Researcher: The target is a PABC domain-containing protein from Amycolatopsis.

Target sequence: MRGFGGVDRPGAAVGVSSPQDEMPADLTPEQRKVWLGEALLPRVQRYQPVLAAQVSGRLLKLSADEILALLADEPSLERKIAEATAELARKHHHD

Starting nanobody, numbered sequentially: EVQLVESGGGLVQPGRSLTLSCAASGFTLSDYTNGWYRQAPGKQRELVAAIVVDATIYADSVKGRFTISRDNAKNSIYLQMNSLRPEDTALYYCAAFIFIRRTDYWGQGTQVTVSS

A model of the two together, with the target as the first chain:
Amino acid sequence: MRGFGGVDRPGAAVGVSSPQDEMPADLTPEQRKVWLGEALLPRVQRYQPVLAAQVSGRLLKLSADEILALLADEPSLERKIAEATAELARKHHHD
Amino acid sequence: EVQLVESGGGLVQPGRSLTLSCAASGFTLSDYTNGWYRQAPGKQRELVAAIVVDATIYADSVKGRFTISRDNAKNSIYLQMNSLRPEDTALYYCAAFIFIRRTDYWGQGTQVTVSS
Repeated sequence: MRGFGGVDRPGAAVGVSSPQDEMPADLTPEQRKVWLGEALLPRVQRYQPVLAAQVSGRLLKLSADEILALLADEPSLERKIAEATAELARKHHHD
Repeated sequence: EVQLVESGGGLVQPGRSLTLSCAASGFTLSDYTNGWYRQAPGKQRELVAAIVVDATIYADSVKGRFTISRDNAKNSIYLQMNSLRPEDTALYYCAAFIFIRRTDYWGQGTQVTVSS
């Protein structure tokens, strides 16, 4: 007998989580940076759709631990995006 | 109809330089992570260089010697390989991928052989 609150959902319980839920263990340092760059991009696009790739590339200069902290804390990520955007604008202004 | 075509491989002496090219058709390279991988006989394929979200990444063994670049107008990437060593001998593959989605396209590979 399966009640509403205990219903098994075939297929939905196959144990497939989103591939981007957590960074896979045992990545090489290079693969970590690729994963982090790919994870950053859609998040950065929400705040800076025009310069998302440039902003994400600047954020990739941070350590992997710093980037993971930004992915876990939206207000910090938004602040870093604003900082990177301002840096890009200043570079253009001086040229 | 999707295709990646590598070129520029060959036999070169140690210390020399070589430039690999990879042209994409049927899709836009800049929508993906782009990379060069290599596989030596009996070894696993390894990432050599990548462009991810406008940043470049290199394996430690090639830093300072290899440079990846992309020309969006030609929908192509390149690998400039300087100061080549015998241990750089491998089949080099161009790839366009989204690592976290396991979406990838691969070329057929171009052989680089560094030998006296």

Modeller: All the structures are models, and the binding outcomes are predicted from them rather than measured.

Researcher: The first trial pairs A59F with F97M. The binder's Ala59 grazes target Glu30, and its Phe97 rests on target Val34. Does this variant weaken or strengthen the predicted association?

Modeller: It weakens it, and no reliable pose emerges. Losing the ring against Val34 or adding bulk at binder position 59 could be responsible.

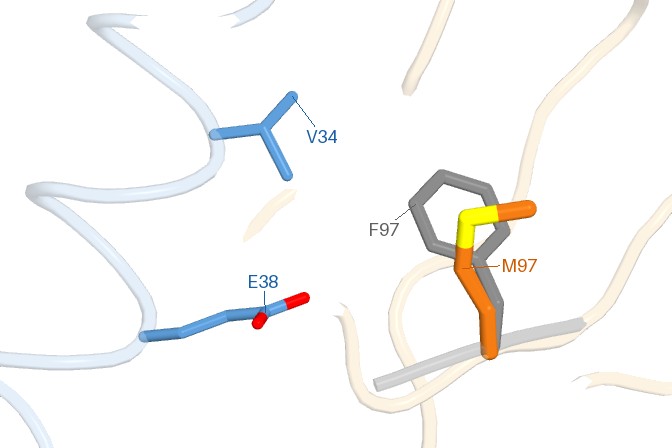
F97M is overlaid on the earlier pose near target Val34 and Glu38, with the old side chain gray, the new one orange and target residues blue. The close-ups each come from a single predicted structure, whose polar contacts are dashed; the description keeps to bonds found in a majority of the models.

Researcher: In CDR3, Phe99 contacts target Leu27, Val34 and Trp35, and Ile100 contacts target Trp35 and Glu38. Both make backbone hydrogen bonds to Glu38. Is F99L with I100P beneficial, detrimental or neutral?

Modeller: Strongly detrimental in the prediction, with no dependable pose. Proline lacks an amide hydrogen and constrains the loop, so it may disrupt those bonds, though neither change is isolated.

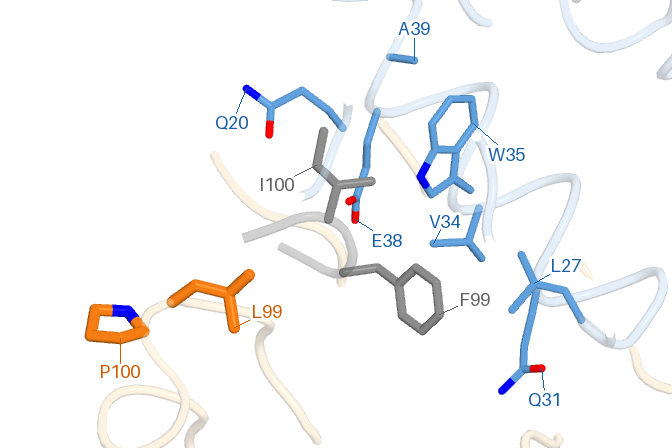
F99L and I100P are overlaid on the earlier pose beside target Val34, Trp35 and Glu38.

Researcher: F97I alone replaces the ring lying against target Val34. Does this variant lose affinity?

Modeller: Yes, predicted affinity is lost, and the pose is uncertain. Isoleucine is also hydrophobic, so phenylalanine's reach or flat shape probably matters.

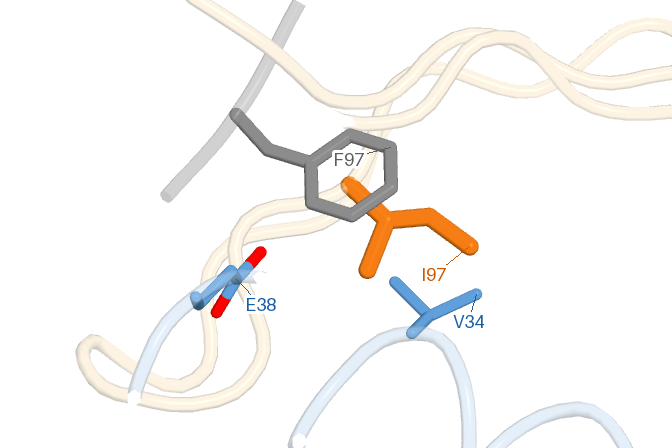
F97I is shown with target Val34 and Glu38.

Researcher: I100L alters the side chain touching target Trp35 and Glu38. Does that make a better or a worse binder?

Modeller: Neither; predicted binding stays comparable, and the start remains the current lead. Leucine keeps both contacts and the backbone bond, and adds target Ala39. A similar hydrophobic side chain seems to serve equally well.

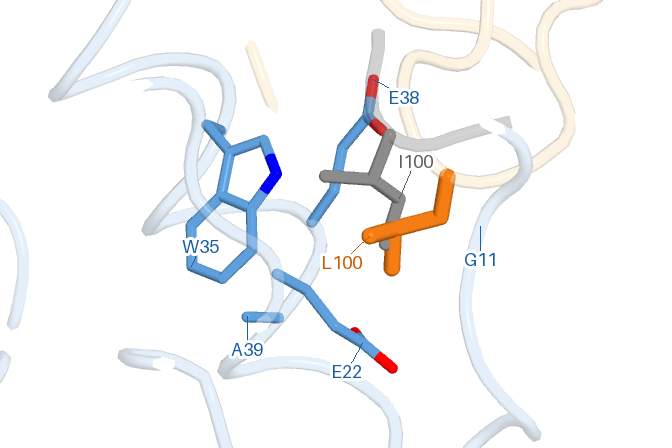
I100L appears near target Trp35, Glu38 and Ala39, with the old binder overlaid on the new pose.

Researcher: A59I enlarges the CDR2 alanine that only just reaches target Glu30. Is this variant a weaker or stronger partner?

Modeller: Stronger, the prediction suggests, and it becomes the current lead. The pose shifts and isoleucine settles against Glu30, plausibly covering the carbon portion of that side chain better than alanine can.

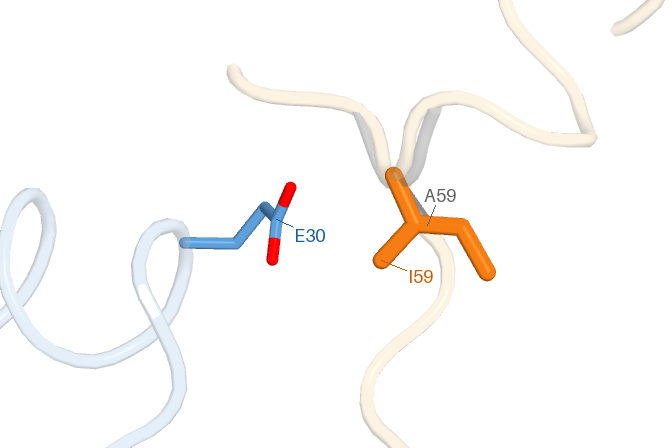
A59I appears beside target Glu30, with the old binder overlaid on the new pose.

Researcher: Next come A55S and I100H. Binder Ala55 now skims target Gly57 and Leu60, while binder Ile100 still meets target Trp35 and Glu38. Does the pair weaken or strengthen association?

Modeller: It weakens the modelled association. In a shifted pose, serine sits closer to Gly57 and Leu60, and binder Val53 gains target Ala53. Histidine keeps Trp35 and the backbone bond but trades packing against Glu38 for another hydrogen bond. Perhaps the polar groups lose more by shedding water than they recover.

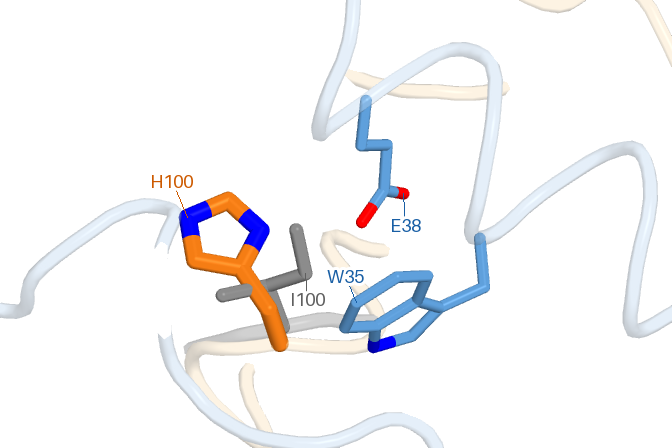
I100H appears with target Trp35 and Glu38, with the old binder overlaid on the new pose.

Researcher: V53A trims a valine touching target Leu41 and Ser56, and I100R replaces the isoleucine against target Trp35 and Glu38. Which label fits the pair: beneficial, detrimental or neutral?

Modeller: Neutral, as predicted, so neither is kept. Alanine's backbone hydrogen-bonds to that of target Gly57. Arginine retains the old contacts, adds target Gln20 and Ala39, and bonds to Gln20's backbone. Its long carbon stem may stand in for isoleucine.

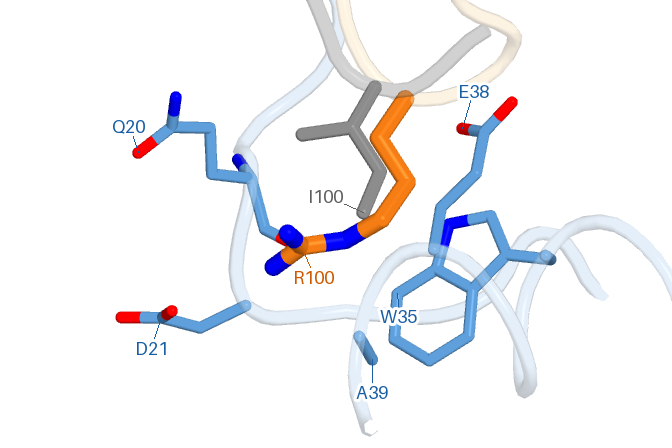
I100R is shown with target Gln20, Trp35, Glu38 and Ala39.

Researcher: In CDR3, Ile98 brushes target Glu38, and Asp104 brushes target Gly3 and Phe4. Does I98S with D104S lose affinity?

Modeller: No, it gains predicted affinity, and both changes join A59I in the current lead. Binder Ser98 hydrogen-bonds to Glu38, while Ser104 has no lasting target contact. As the pose shifts, binder Phe99 gains packing against Glu38 and binder Ile100 leaves target Trp35. A small hydroxyl plausibly suits the carboxylate better than a hydrocarbon does, though removing aspartate's charge may also contribute.

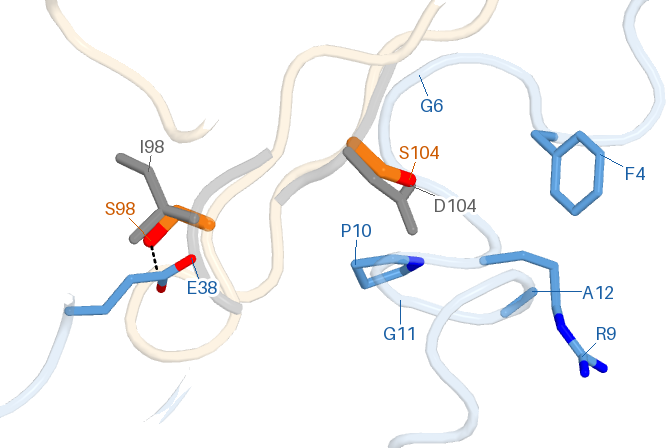
I98S and D104S are shown with target Phe4, Arg9 and Glu38.

Researcher: Binder Ile57 lies against target Glu30, Lys33 and Val34, whereas binder Tyr105 has no consistent contact. Does I57R with Y105H give a better or a worse binder?

Modeller: A far worse one in the prediction, with no trustworthy pose. Despite the nearby glutamate, this helical patch may need compact hydrophobic packing, and Lys33 could repel arginine. Y105H may share the blame.

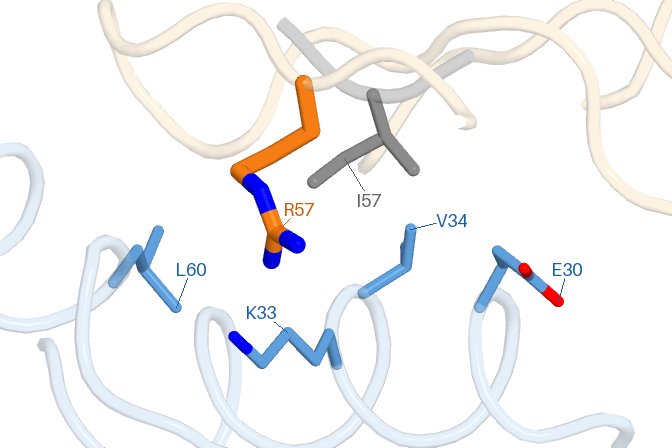
I57R is shown with target Glu30, Lys33 and Val34.

Researcher: Binder Val53 touches target Leu41 and Ser56, and binder Asp54 touches target Ala53 and Gln54. Is V53Y with D54Y a weaker or stronger partner?

Modeller: Weaker, it appears from the model. Binder Tyr53 meets target Glu38, Leu41 and Ala53, and Tyr54 keeps aspartate's partners. The pose moves, bringing binder Val52 to target Leu60 and binder Phe97 and Phe99 to target Phe4. The added contacts don't explain the loss, though two large rings may displace CDR2 from a better fit.

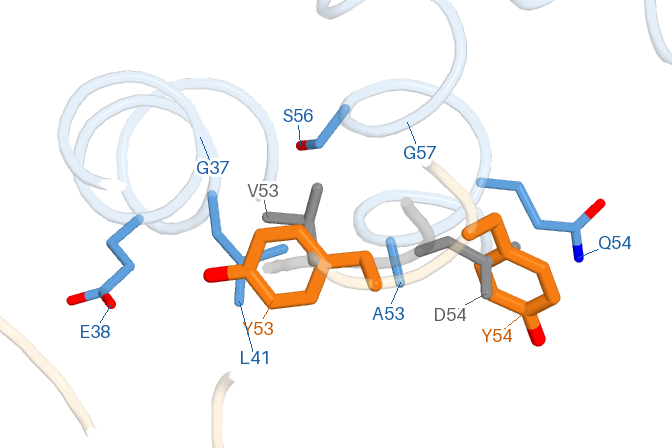
V53Y and D54Y are shown with target Glu38, Leu41, Ala53 and Gln54.

Researcher: Binder Tyr58 grazes target Glu30. Binder Phe99 covers target Val34, Trp35 and Glu38, with its backbone bonded to the last. Does Y58R with F99V weaken or strengthen association?

Modeller: It greatly weakens the predicted association, leaving the pose unresolved. Valine may be too short to cover that surface, but the arginine could also account for the loss.

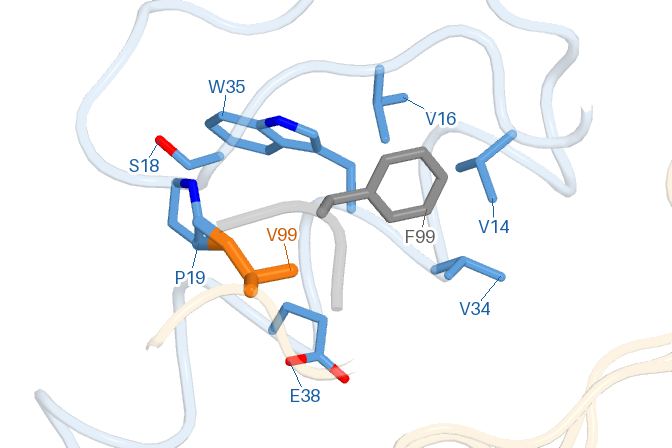
F99V is shown with target Val34, Trp35 and Glu38.

Researcher: Thr33 in CDR1 touches target Val34 and, like binder Ser98, hydrogen-bonds to target Glu38. Is T33L with S98T beneficial, detrimental or neutral?

Modeller: It is predicted to be severely detrimental, and no convincing pose forms. Leucine has no hydroxyl to offer Glu38, and threonine's extra methyl might crowd binder position 98. Either could upset the bonding around that carboxylate.

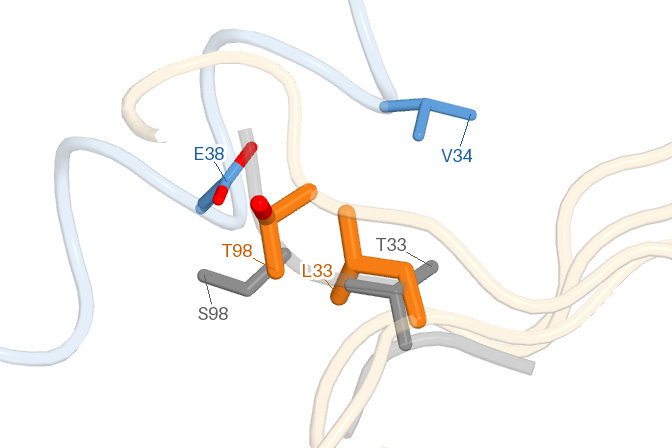
T33L and S98T are shown with target Val34 and Glu38.

Researcher: D54T changes the aspartate against target Ala53 and Gln54, and F99K replaces the ring over target Val34, Trp35 and Glu38. Does this variant lose affinity?

Modeller: Yes, much of the predicted affinity is lost. Threonine keeps only target Ala53. Lysine keeps Trp35 and Glu38 and forms a salt bridge with target Asp21, but leaves Val34. In the shifted pose, binder Val52 and Val53 gain target Leu60 and Ala53, respectively. The salt bridge may be poor compensation for lost hydrophobic cover, although D54T could contribute.

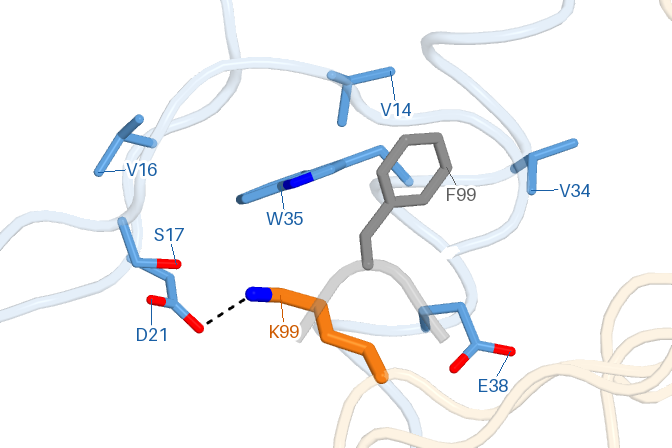
F99K is shown with target Asp21, Val34, Trp35 and Glu38.

Researcher: Binder Tyr58 scarcely reaches target Glu30, and binder Ser104 holds no stable contact. Does Y58R with S104G make the binder better or worse?

Modeller: Much worse, by prediction. The pose shifts, with arginine only brushing Glu30 and glycine skimming target Ala12 and Ala13. These contacts explain little. Both variants containing Y58R fare badly, so tyrosine may support the binder's own structure, but neither isolates it.

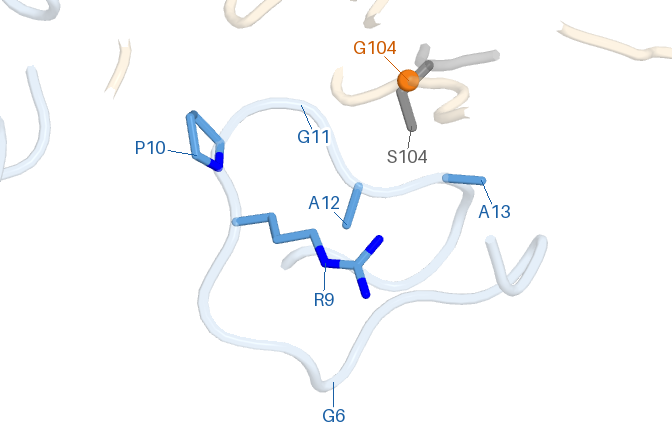
S104G is shown with target Ala12 and Ala13.

Researcher: V53A now comes alone, shortening the valine against target Leu41 and Ser56. Is it a weaker or stronger partner?

Modeller: Apparently neither in the model, so the current lead stands. With a shift in pose, alanine keeps Ser56, loses Leu41 and makes a backbone-to-backbone bond with target Gly57. Valine's extra bulk seems dispensable.

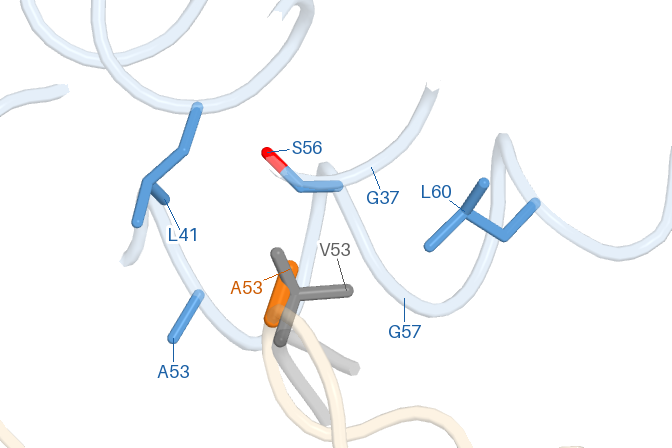
V53A is shown with target Leu41, Ser56 and Gly57.

Researcher: V53A is then paired with F99L, changing that same valine and the ring against target Val34, Trp35 and Glu38. Does this weaken or strengthen association?

Modeller: It strengthens the predicted association, and both changes enter the current lead. Alanine touches target Ser56, while leucine meets target Gln31, Val34 and Trp35 and keeps the backbone bond to Glu38. Binder Ile100 regains Trp35, and binder Val52 trades Val34 for Glu38. Since V53A alone is neutral, F99L likely supplies the gain, perhaps by fitting the helix more closely. That also points to proline as the problem in the earlier F99L and I100P pair, though the background differs.

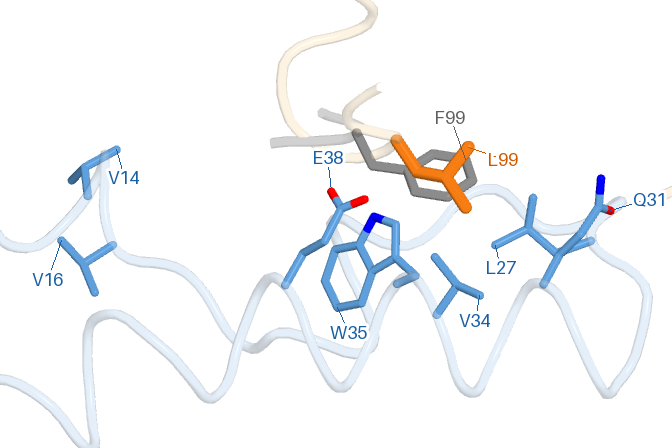
F99L is shown with target Gln31, Val34, Trp35 and Glu38.

Researcher: Binder Ile57 contacts target Glu30, Lys33 and Val34, and binder Ile100 contacts target Trp35, Glu38 and Ala39. Is I57K with I100N beneficial, detrimental or neutral?

Modeller: Highly detrimental in the prediction, without a credible pose. Both changes put polar groups where hydrocarbon meets the helix, and lysine may also repel Lys33. Their effects can't be separated.

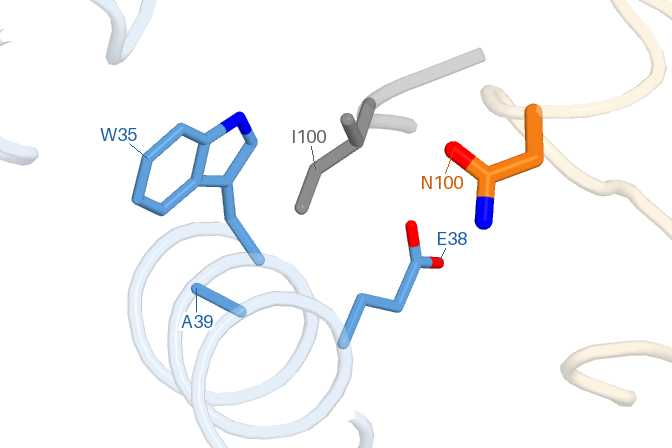
I100N is overlaid on the earlier pose near target Trp35, Glu38 and Ala39.

Researcher: Which design is best overall?

Modeller: The one carrying V53A, A59I, I98S, F99L and D104S. It is predicted to bind far better than the start, with moderate confidence in its interface.

Its sequence is: EVQLVESGGGLVQPGRSLTLSCAASGFTLSDYTNGWYRQAPGKQRELVAAIVADATIYIDSVKGRFTISRDNAKNSIYLQMNSLRPEDTALYYCAAFSLIRRTSYWGQGTQVTVSS

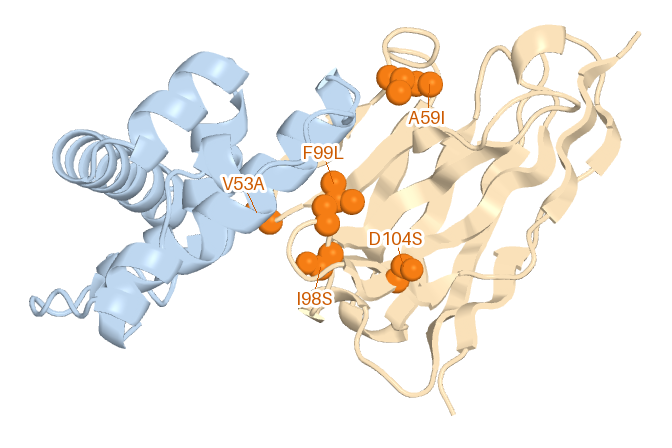
The whole final complex shows the target in pale blue and the binder in pale orange, with side chains that differ from the start as orange spheres.

Researcher: What does this target want from a binder?

Modeller: The predictions favor hydrophobic cover along the target helix from Glu30 to Ala39, with hydrogen bonds gathered around Glu38. The binder supplies that cover through Ile57 and Ile59 near target Glu30, Val52 near target Gly37, aromatic Phe97 on target Val34, and Leu99 and Ile100 against target Trp35. Its hydrogen bonds come from the small hydroxyl residues Thr33 and Ser98 and the backbone at 99 and 100. Binder position 53 can stay small, and 100 accepts leucine or, alongside V53A, arginine.

They disfavor replacing binder Phe97 with isoleucine. On the less certain evidence of paired changes, they also disfavor positive charge at binder positions 57, 58 and 99, proline, histidine or asparagine at 100, tyrosines at 53 and 54 together, and disturbing the hydroxyls that face target Glu38.